Q: The target is the FKBP-type PPIase domain of Finegoldia magna trigger factor: NDTVSINFKGFVDDKAFDGGEAEDYELVLGSHTFIPGFEEQIVGHNAGDEFDVNVKFPEDYHEDSLKGKDAKFECKINSIKEKVLP

The starting antibody Fv, with chains H: and L: each numbered sequentially, is: VH: QVQLQQSGPGLVKPSQTLSLTCGISGDSVSRRYMAWNWLRQSPSRGLEWLGRTYYSDEWHNDYAVSMKSRITINPDTSRNQFSLQLNSVTPEDTAVYYCARSPSDLFFPQSVNFDVWGRGTLVTVSS VL: QSVLTQPPSASGTPGQRVTISCSGSSSNIRSNRVNWYQQVPGKPPKLLIYYSKSRASGVSDRFSGSKSGTSASLAISGLQSEDEADYYCEAFDQSLDSHVFGGGTKLTVL

The predicted pose of the binder on its target:
């Protein structure tokens, strides 16, 4: 249950979408808060790695412009911490 | 269309537990990618987020760090509502309490927008 | 003192443009999106701007938001008497594990 500091920028149809980016976001692996497929693609990467994550937004997603769309997130891991969850 | 109806007592004695309920119409407390929040507002502290509950394969809770030792938020799917319990209250807990809906996913970090609010419930903590 | 800093008051005359600033830090505004709320006395807050610059449904295009570095700004063009209200900025703070709000700006339309 590591905590990663991650930068990401999301693209749908090769265009960045509003709300799809963050810097220095603290992500707890195993937290159940991710869209399916995102967390799994981060596992195995190290601090400093830059990589793409490809996911599909669920058909029942809350944002109409993203429902069912394939997305690519350009990601960078800034740091990894081992943390005891509350 | 989505409406939040708050209920609960407006007066609580110090050291007791504050309990409020928020009923949901036009949506479901277990709706995927939505979270159900409690906030409060007072002249001395302004607006404060207290915590949330949401369903994603199982129930999850997130609580403000300052509140973790005293707060419990519970969903009730059979009544389509969610509750706030705040233990060991003091006069500093006097505030207008709001329930509010927000998205509950990571592509919009946990600092998501509160798009539907209840009307608010003034709770006074006094002997 | 609020984690996010807003001026306590702002004013303008009808038709003018007013901006309301919101200053934060690397643990909140820099890393996370900023939301803005309007609150008329006696009512709950109402979402105006989310994701720093997107307008909520039914919100006039006279309202706009922006973010740069650790600061955010709400602009109201074509100021109208019904814009008189309190305005709050909000963002998630990673060091506090909490949503944090500004202290509010009371906008007066002269």
């Amino acid at each position: 249950n590591d905590t990663v500091s991650i930068n990401f920028k999301g693209f749908v149809d090769d265009k960045a979408f509003d709300g799809g980016e963050a810097e220095d976001y603290e992500l707890v692996l195993g937290s159940h808060t991710f869209i399916p497929g995102f967390e799994e693609q981060i596992v195995g990467h190290n601090a400093g790695d830059e990589f793409d994550v490809n996911v599909k937004f669920p058909e029942d997603y809350h944002e109409d412009s993203l429902k069912g769309k394939d997305a690519k997130f350009e990601c960078k891991i800034n740091s990894i911490k081992e943390k005891v969850l509350p | 269309q989505v409406q939040l109806q708050q209920s609960g007592p407006g007066l609580v004695k110090p050291s007791q537990t504050l309990s409020l309920t928020c009923g949901i119409s036009g949506d479901s407390v277990s709706r995927r990618y939505m979270a159900w929040n409690w906030l409060r507002q007072s002249p001395s502290r302004g607006l404060e987020w207290l915590g949330r509950t949401y369903y994603s394969d199982e129930w999850h809770n997130d609580y403000a760090v300052s509140m973790k030792s005293r707060i419990t938020i519970n969903p009730d799917t059979s009544r389509n509502q969610f509750s706030l319990q705040l233990n060991s209250v003091t006069p500093e807990d006097t505030a207008v309490y709001y329930c509010a809906r927000s998205p509950s996913d990571l592509f919009f970090p946990q600092s998501v927008n509160f798009d539907v609010w209840g009307r608010g419930t003034l709770v006074t903590v006094s002997s | 003192q609020s984690v996010l800093t807003q001026p306590p008051s702002a004013s303008g005359t009808p038709g003018q443009r007013v901006t309301i600033s919101c200053s934060g830090s690397s643990s909140n505004i820099r890393s996370n999106r900023v939301n803005w709320y309007q609150q008329v006395p006696g009512k709950p807050p109402k979402l105006l701007i989310y994701y720093s610059k997107s307008r909520a449904s039914g919100v006039s295009d006279r309202f706009s938001g922006s973010k740069s570095g650790t600061s955010a700004s709400l602009a109201i063009s074509g100021l109208q008497s019904e814009d008189e209200a309190d305005y709050y900025c909000e963002a998630f703070d990673q060091s506090l594990d909490s949503h944090v709000f500004g202290g509010g700006t009371k906008l007066t339309v002269l």

A: All complexes here are modelled, so every binding outcome is a prediction rather than a measurement.

Q: What does H:Y33S + H:D105Y + H:L106P do?

A: H:Tyr33 rests against the target's Pro58, Asp60 and Tyr61, while the other two residues make little contact. Predicted affinity is lower. No reliable pose emerges to explain why, and the starting design remains the parent sequence.

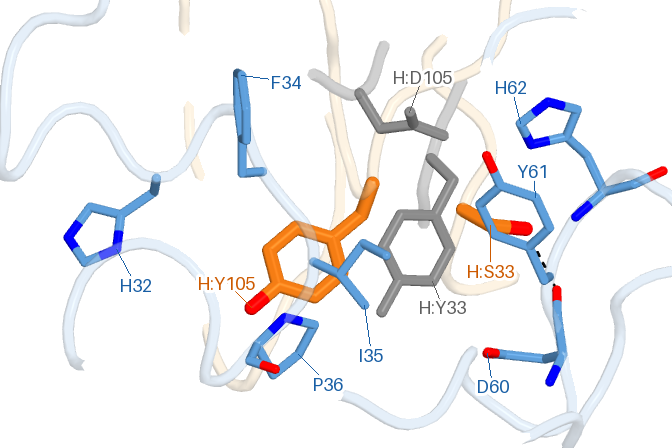
H:D105Y and H:Y33S near target Phe34, Asp60 and Tyr61, with old side chains gray, new ones orange and target residues blue. Throughout, dashed lines are the polar contacts of just the one model drawn; some don't hold up in repeat predictions, and the text doesn't count them.

Q: And H:L106F + H:P109R + H:Q110A?

A: H:Pro109 lies against target Tyr25, which H:Leu106 and H:Gln110 only graze. This mutant has much higher predicted affinity and becomes the parent sequence. The pose shifts: H:Phe106 settles among target Phe17, Ile35, Phe57 and Tyr61, forming a backbone hydrogen bond with Ile35, and H:Arg109 meets target Thr33. Filling that hydrophobic pocket probably helps, though no mutation is isolated.

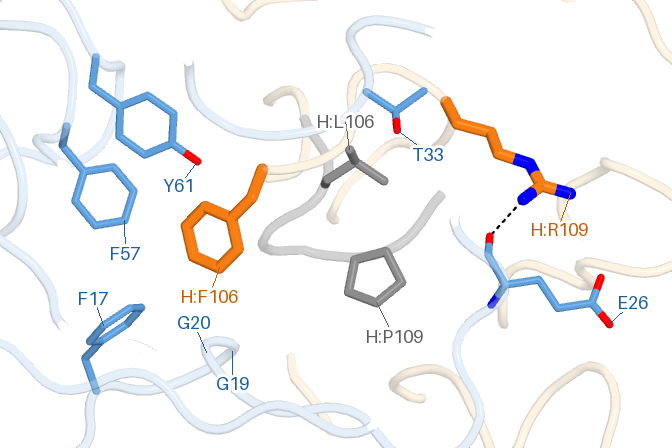
H:L106F and H:P109R with target Phe17, Thr33, Phe57 and Tyr61.

Q: What about H:S104L + H:F107I + L:R30K?

A: H:Ser104 bonds through its backbone to target His62, H:Phe107 contacts target Phe8, Tyr25 and Phe34, and L:Arg30 pairs with target Asp24. Predicted affinity is higher, so all three mutations join the parent sequence. Each new residue keeps the same partners, leaving the gain without a clear explanation.

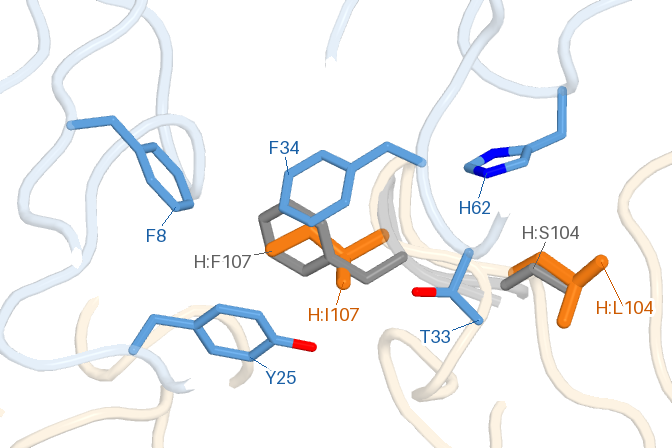
H:F107I and H:S104L with target Phe8, Tyr25, Phe34 and His62.

Q: How does H:R32H + H:F106D + L:K30F fare?

A: H:Arg32 and L:Lys30 form salt bridges with target Asp60 and Asp24, respectively, and H:Phe106 now sits among target Phe8, Phe34, Ile35, Phe57 and Phe73. The mutant's predicted affinity is lower. Both bridges disappear, and H:Asp106 keeps its backbone bonds but loses most aromatic neighbours. Placing a charge in a greasy pocket may add to the cost.

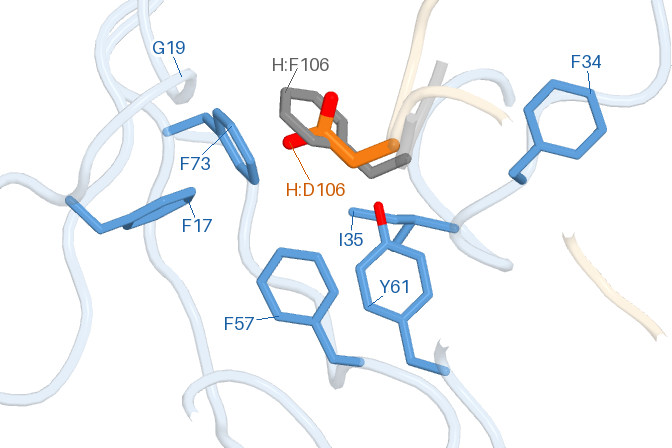
H:F106D with target Phe34, Ile35, Phe57 and Phe73.

Q: What happens with H:F106M + H:R109F + L:Y51L?

A: H:Phe106 fills the pocket, H:Arg109 touches target Thr33 and bonds to the target's Glu26 backbone, and L:Tyr51 covers target Asp18 and Gly19. Predicted affinity is much lower. L:Leu51 keeps its partners, but H:Met106 loses target Phe8, Phe34 and Phe73, and H:Phe109 lacks the hydrogen bond. Either loss could contribute.

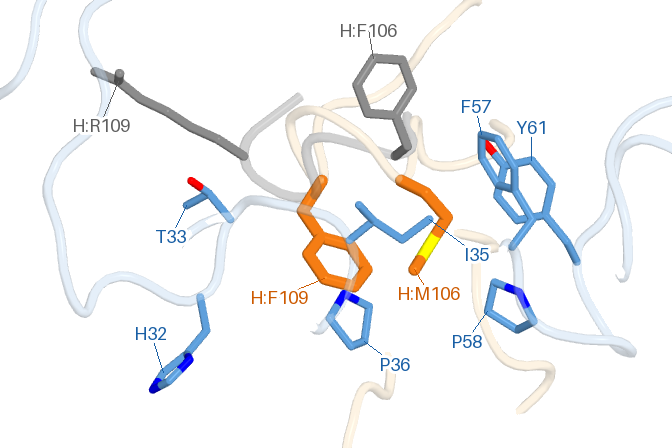
H:F106M and H:R109F with target Thr33, Ile35, Phe57 and Tyr61.

Q: And H:R109Y alone?

A: Replacing the arginine that bonds to target Glu26 gives lower predicted affinity. H:Tyr109 still leans on target Thr33 but makes no such bond, suggesting that arginine's long, positively charged side chain offers more than packing.

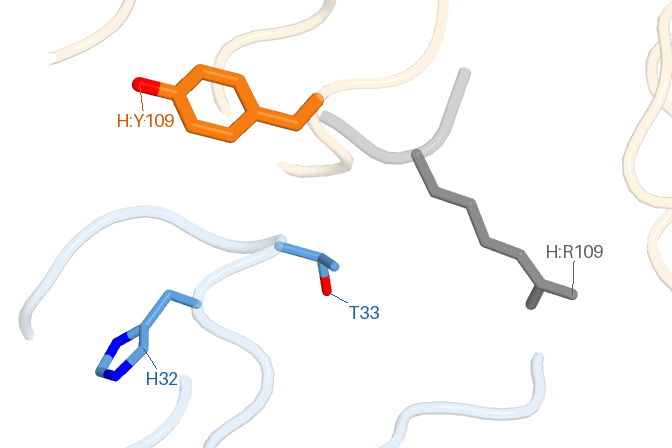
H:R109Y near target His32 and Thr33, with the old binder laid onto the new pose.

Q: What comes of H:Y33F + H:I107F + L:S54H?

A: H:Tyr33 lies along the target's Asp60 loop, H:Ile107 contacts target Phe8, Tyr25 and Phe34, and L:Ser54 bonds to target Asp18. Predicted affinity is essentially unchanged, so the parent sequence stays. H:Phe33 and L:His54 preserve the old contacts, while H:Phe107 trades target Phe34 for Leu27 and Phe38. The mutations may be neutral or may offset one another.

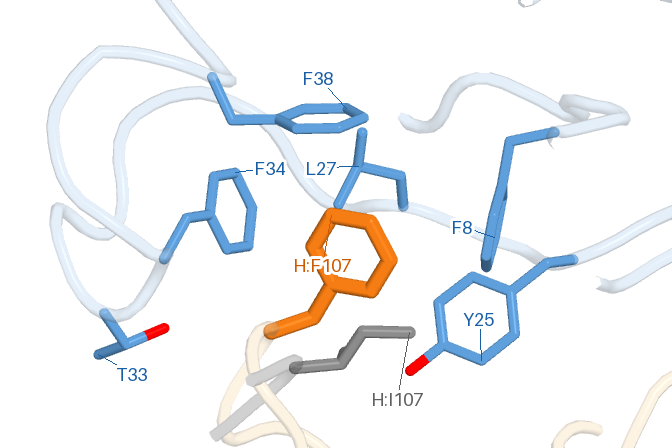
H:I107F with target Phe8, Tyr25, Leu27 and Phe38.

Q: What does L:S31E change?

A: L:Ser31 only skims the target from Ala22 to Tyr25. With glutamate, predicted affinity is lower. L:Glu31 presses against target Asp24, and L:Gln94 loses its bond to that residue's backbone. Repulsion from this acidic stretch is a likely cause.

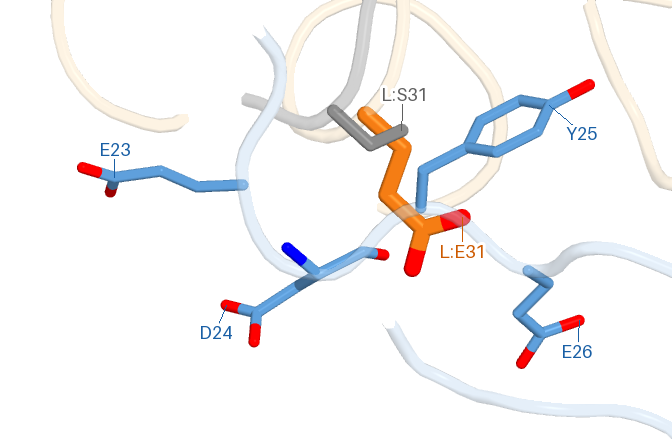
L:S31E with target Glu23, Asp24, Tyr25 and Glu26.

Q: How about H:I107N + H:V112L + L:Y51R?

A: H:Ile107 sits among target aromatic rings, H:Val112 brushes target His62, and L:Tyr51 covers target Asp18 and Gly19. Predicted affinity comes out much lower. That is despite a hydrogen bond from H:Asn107 to target Tyr25 and a salt bridge from L:Arg51 to target Glu63; H:Leu112 stays peripheral. Stripping water from these polar groups may cost more than their bonds repay.

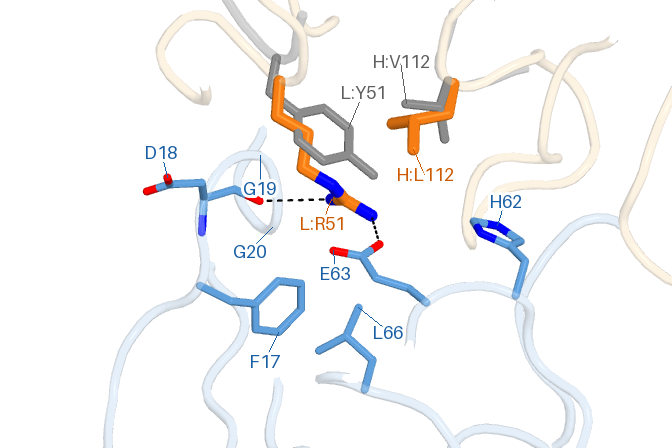
L:Y51R and H:V112L with target Asp18, Gly19, His62 and Glu63.

Q: And H:D105Q + H:F108I + L:S54A?

A: H:Asp105 grazes target Tyr61, H:Phe108 contacts target Thr33 and Ile35, and L:Ser54 bonds to target Asp18. Here predicted affinity is lower. The Asp18 bond goes, as do the backbone bonds from H:108 to target Thr33 and from H:Phe106 to target Ile35. The binder's loop seems less well seated.

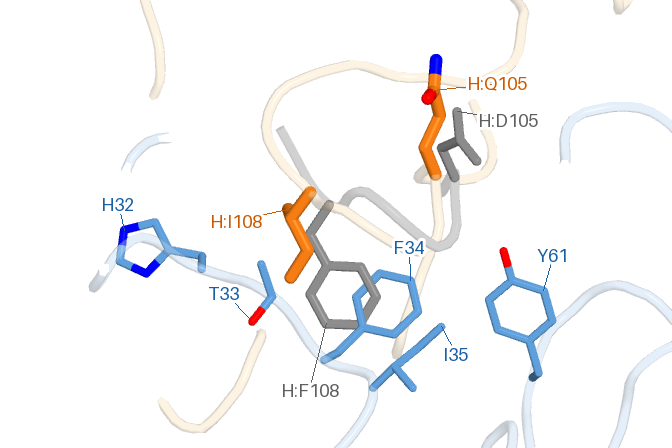
H:F108I and H:D105Q with target Thr33, Phe34, Ile35 and Tyr61.

Q: What follows from H:Y33N + H:F106W + H:R109K?

A: The old residues engage the target's Asp60 loop, pocket and Glu26 backbone, respectively. Predicted affinity is lower for this mutant. In a shifted pose, H:Asn33 hardly reaches the target, H:Lys109 bonds to target Tyr25 instead, and H:Trp106 leaves the pocket's phenylalanines for target Pro36, Pro58 and Tyr61. Tryptophan may be too bulky to sit as phenylalanine does.

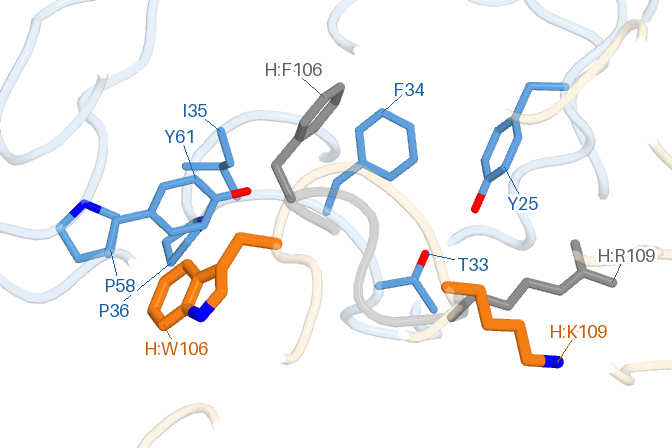
H:F106W and H:R109K with target Tyr25, Pro36, Pro58 and Tyr61.

Q: What about H:F106R by itself?

A: H:Phe106 occupies the aromatic pocket, and with arginine there predicted affinity is lower. H:Arg106 bonds to the backbone of target Thr33 and Phe34 but gives up target Phe8, Phe57 and Phe73. The added bonds apparently cannot replace a buried ring.

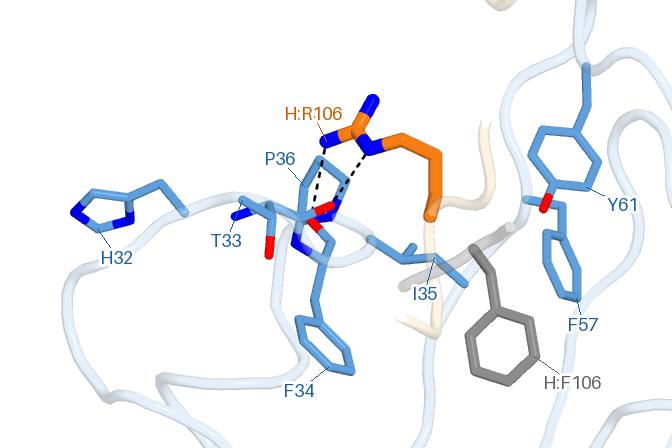
H:F106R with target Thr33, Phe34, Ile35 and Tyr61.

Q: How does H:Y33I + H:R109F + L:K30R do?

A: H:Tyr33 meets target Pro58, Asp60 and Tyr61, H:Arg109 bonds to target Glu26, and L:Lys30 pairs with target Asp24. The prediction is much lower affinity. L:Arg30 keeps the salt bridge, but H:Ile33 loses Pro58 and H:Phe109 moves to target His32. The backbone bonds to target Thr33 and Ile35 also vanish, which may explain the size of the drop.

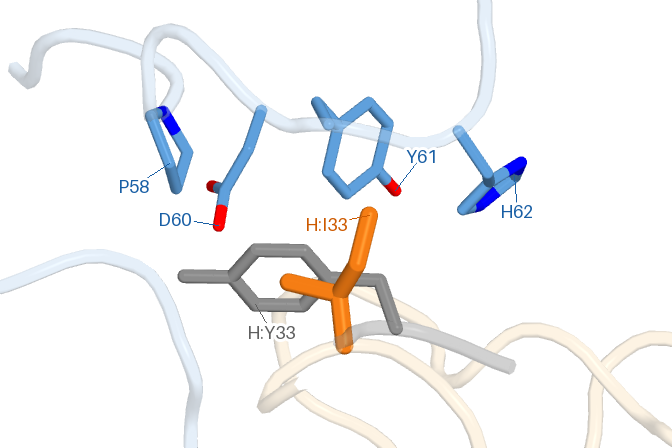
H:Y33I with target Pro58, Asp60, Tyr61 and His62.

Q: And H:F108Q + L:Y51R + L:Q94M?

A: H:Phe108 rests on target Thr33 and Ile35, L:Tyr51 covers target Asp18 and Gly19, and L:Gln94 bonds to the backbone of target Asp24 and Glu26. Predicted affinity is far lower. H:Gln108 nearly loses contact, L:Arg51 exchanges Gly19 for target Glu63, and L:Met94 packs without hydrogen bonding. Losses on both chains probably add up.

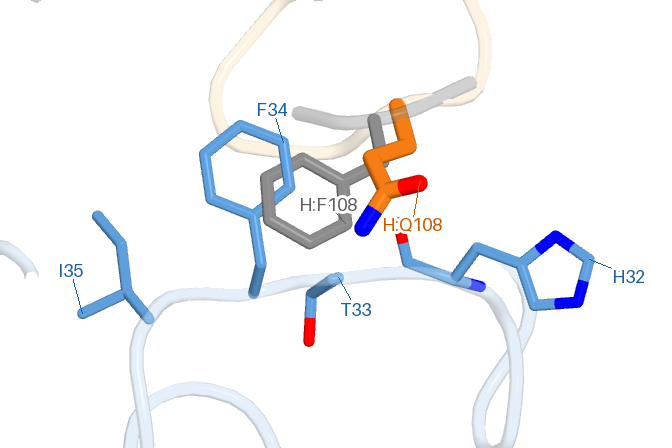
H:F108Q with target His32, Thr33, Phe34 and Ile35.

Q: What does H:Y33R + H:R109L + L:S31K give?

A: H:Tyr33 lines the target's Asp60 loop, H:Arg109 bonds to target Glu26, and L:Ser31 skims the acidic stretch. This mutant has much lower predicted affinity. H:Arg33 and L:Lys31 gain salt bridges to target Asp60 and Glu26, but H:Leu109 lacks arginine's bond, and backbone bonds to target Thr33 and His62 disappear. Matching charges seems insufficient to offset a poorer fit.

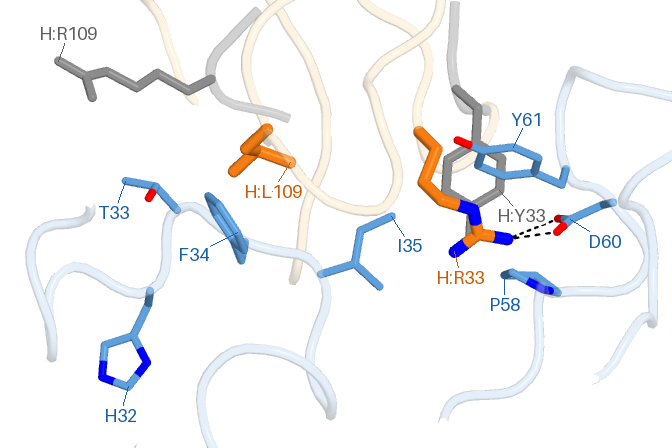
H:Y33R and H:R109L with target Thr33, Pro58 and Asp60.

Q: What about L:Q94N?

A: L:Gln94 reaches the backbone of target Asp24 and Glu26. Predicted affinity is lower with asparagine. L:Asn94 makes neither hydrogen bond, presumably because the same amide on a side chain one carbon shorter cannot span the gap.

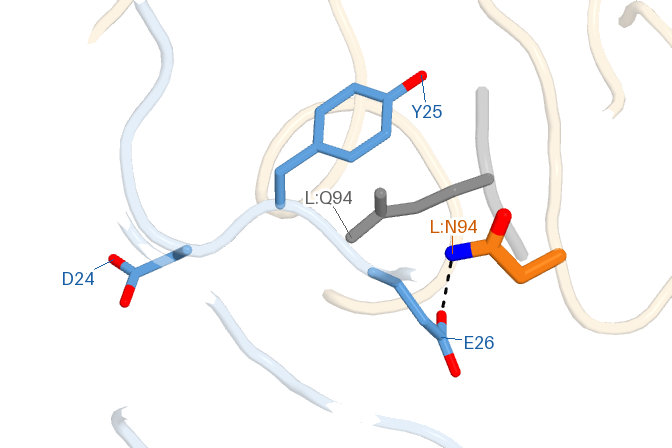
L:Q94N with target Asp24, Tyr25 and Glu26.

Q: And H:L104S + H:F106R + L:S31A?

A: H:Leu104 has a backbone bond to target His62, H:Phe106 fills the pocket, and L:Ser31 makes only glancing contact. Predicted affinity is much lower. The pose is too uncertain to interpret, though the result for H:F106R alone suggests that it contributes.

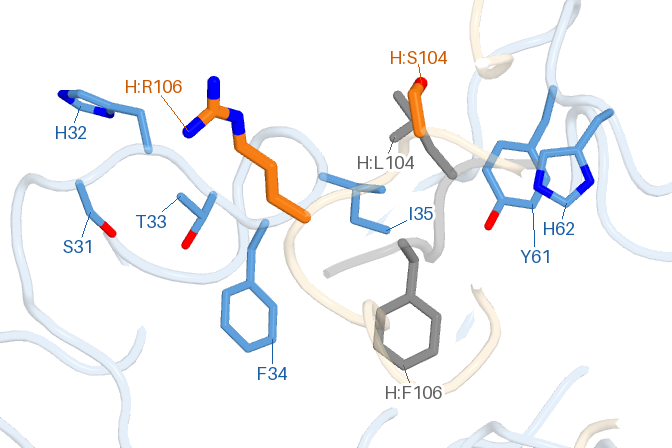
H:F106R and H:L104S near target Ile35, Tyr61 and His62, with the mutant laid onto the parent sequence's pose.

Q: What does H:I107F do alone?

A: H:Ile107 touches target Phe8, Tyr25 and Phe34. Restoring phenylalanine gives higher predicted affinity, and this mutant becomes the parent sequence. The ring keeps those partners and adds target Leu27 and Phe38, probably filling the hydrophobic surface better, while H:Arg109 gains a salt bridge to target Glu26. This suggests that H:Y33F, L:S54H or both cancel the benefit in the earlier combination.

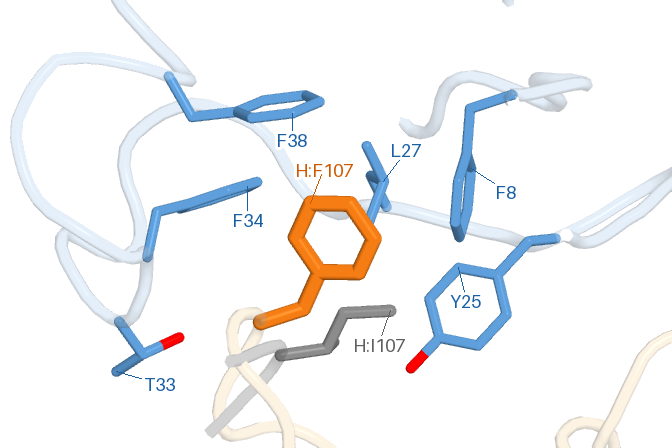
H:I107F with target Phe8, Tyr25, Leu27, Phe34 and Phe38.

Q: Which design is best overall?

A: The one carrying H:S104L + H:L106F + H:P109R + H:Q110A + L:R30K, with a confidently modelled interface and much higher predicted affinity than the start: VH: QVQLQQSGPGLVKPSQTLSLTCGISGDSVSRRYMAWNWLRQSPSRGLEWLGRTYYSDEWHNDYAVSMKSRITINPDTSRNQFSLQLNSVTPEDTAVYYCARSPLDFFFRASVNFDVWGRGTLVTVSS VL: QSVLTQPPSASGTPGQRVTISCSGSSSNIKSNRVNWYQQVPGKPPKLLIYYSKSRASGVSDRFSGSKSGTSASLAISGLQSEDEADYYCEAFDQSLDSHVFGGGTKLTVL

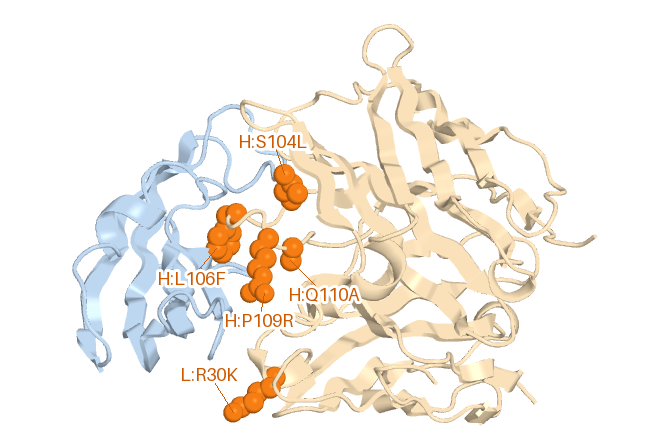
The final complex, with the target pale blue, the binder pale orange and side chains that differ from the start as orange spheres.

Q: What does this target want from a binder?

A: The predictions favor phenylalanines at H:106 and H:107 in the target's aromatic pocket, with the binder's backbone bonded to target Ile35. Beside them, they favor H:Arg109 and L:Gln94, polar side chains long enough to reach the target backbone around Glu26.

At the rim, the favored design has positive H:Arg32 and L:Lys30 facing target Asp60 and Asp24, and aromatic packing from H:Tyr33, H:Phe108 and L:Tyr51, although the evidence for these comes only from combined mutations.

The predictions argue against charged or polar side chains in the pocket, a negative charge at L:31, a shorter amide at L:94, and aromatic or aliphatic replacements at H:109. They also disfavor gaining salt bridges at the expense of hydrophobic packing or backbone hydrogen bonds.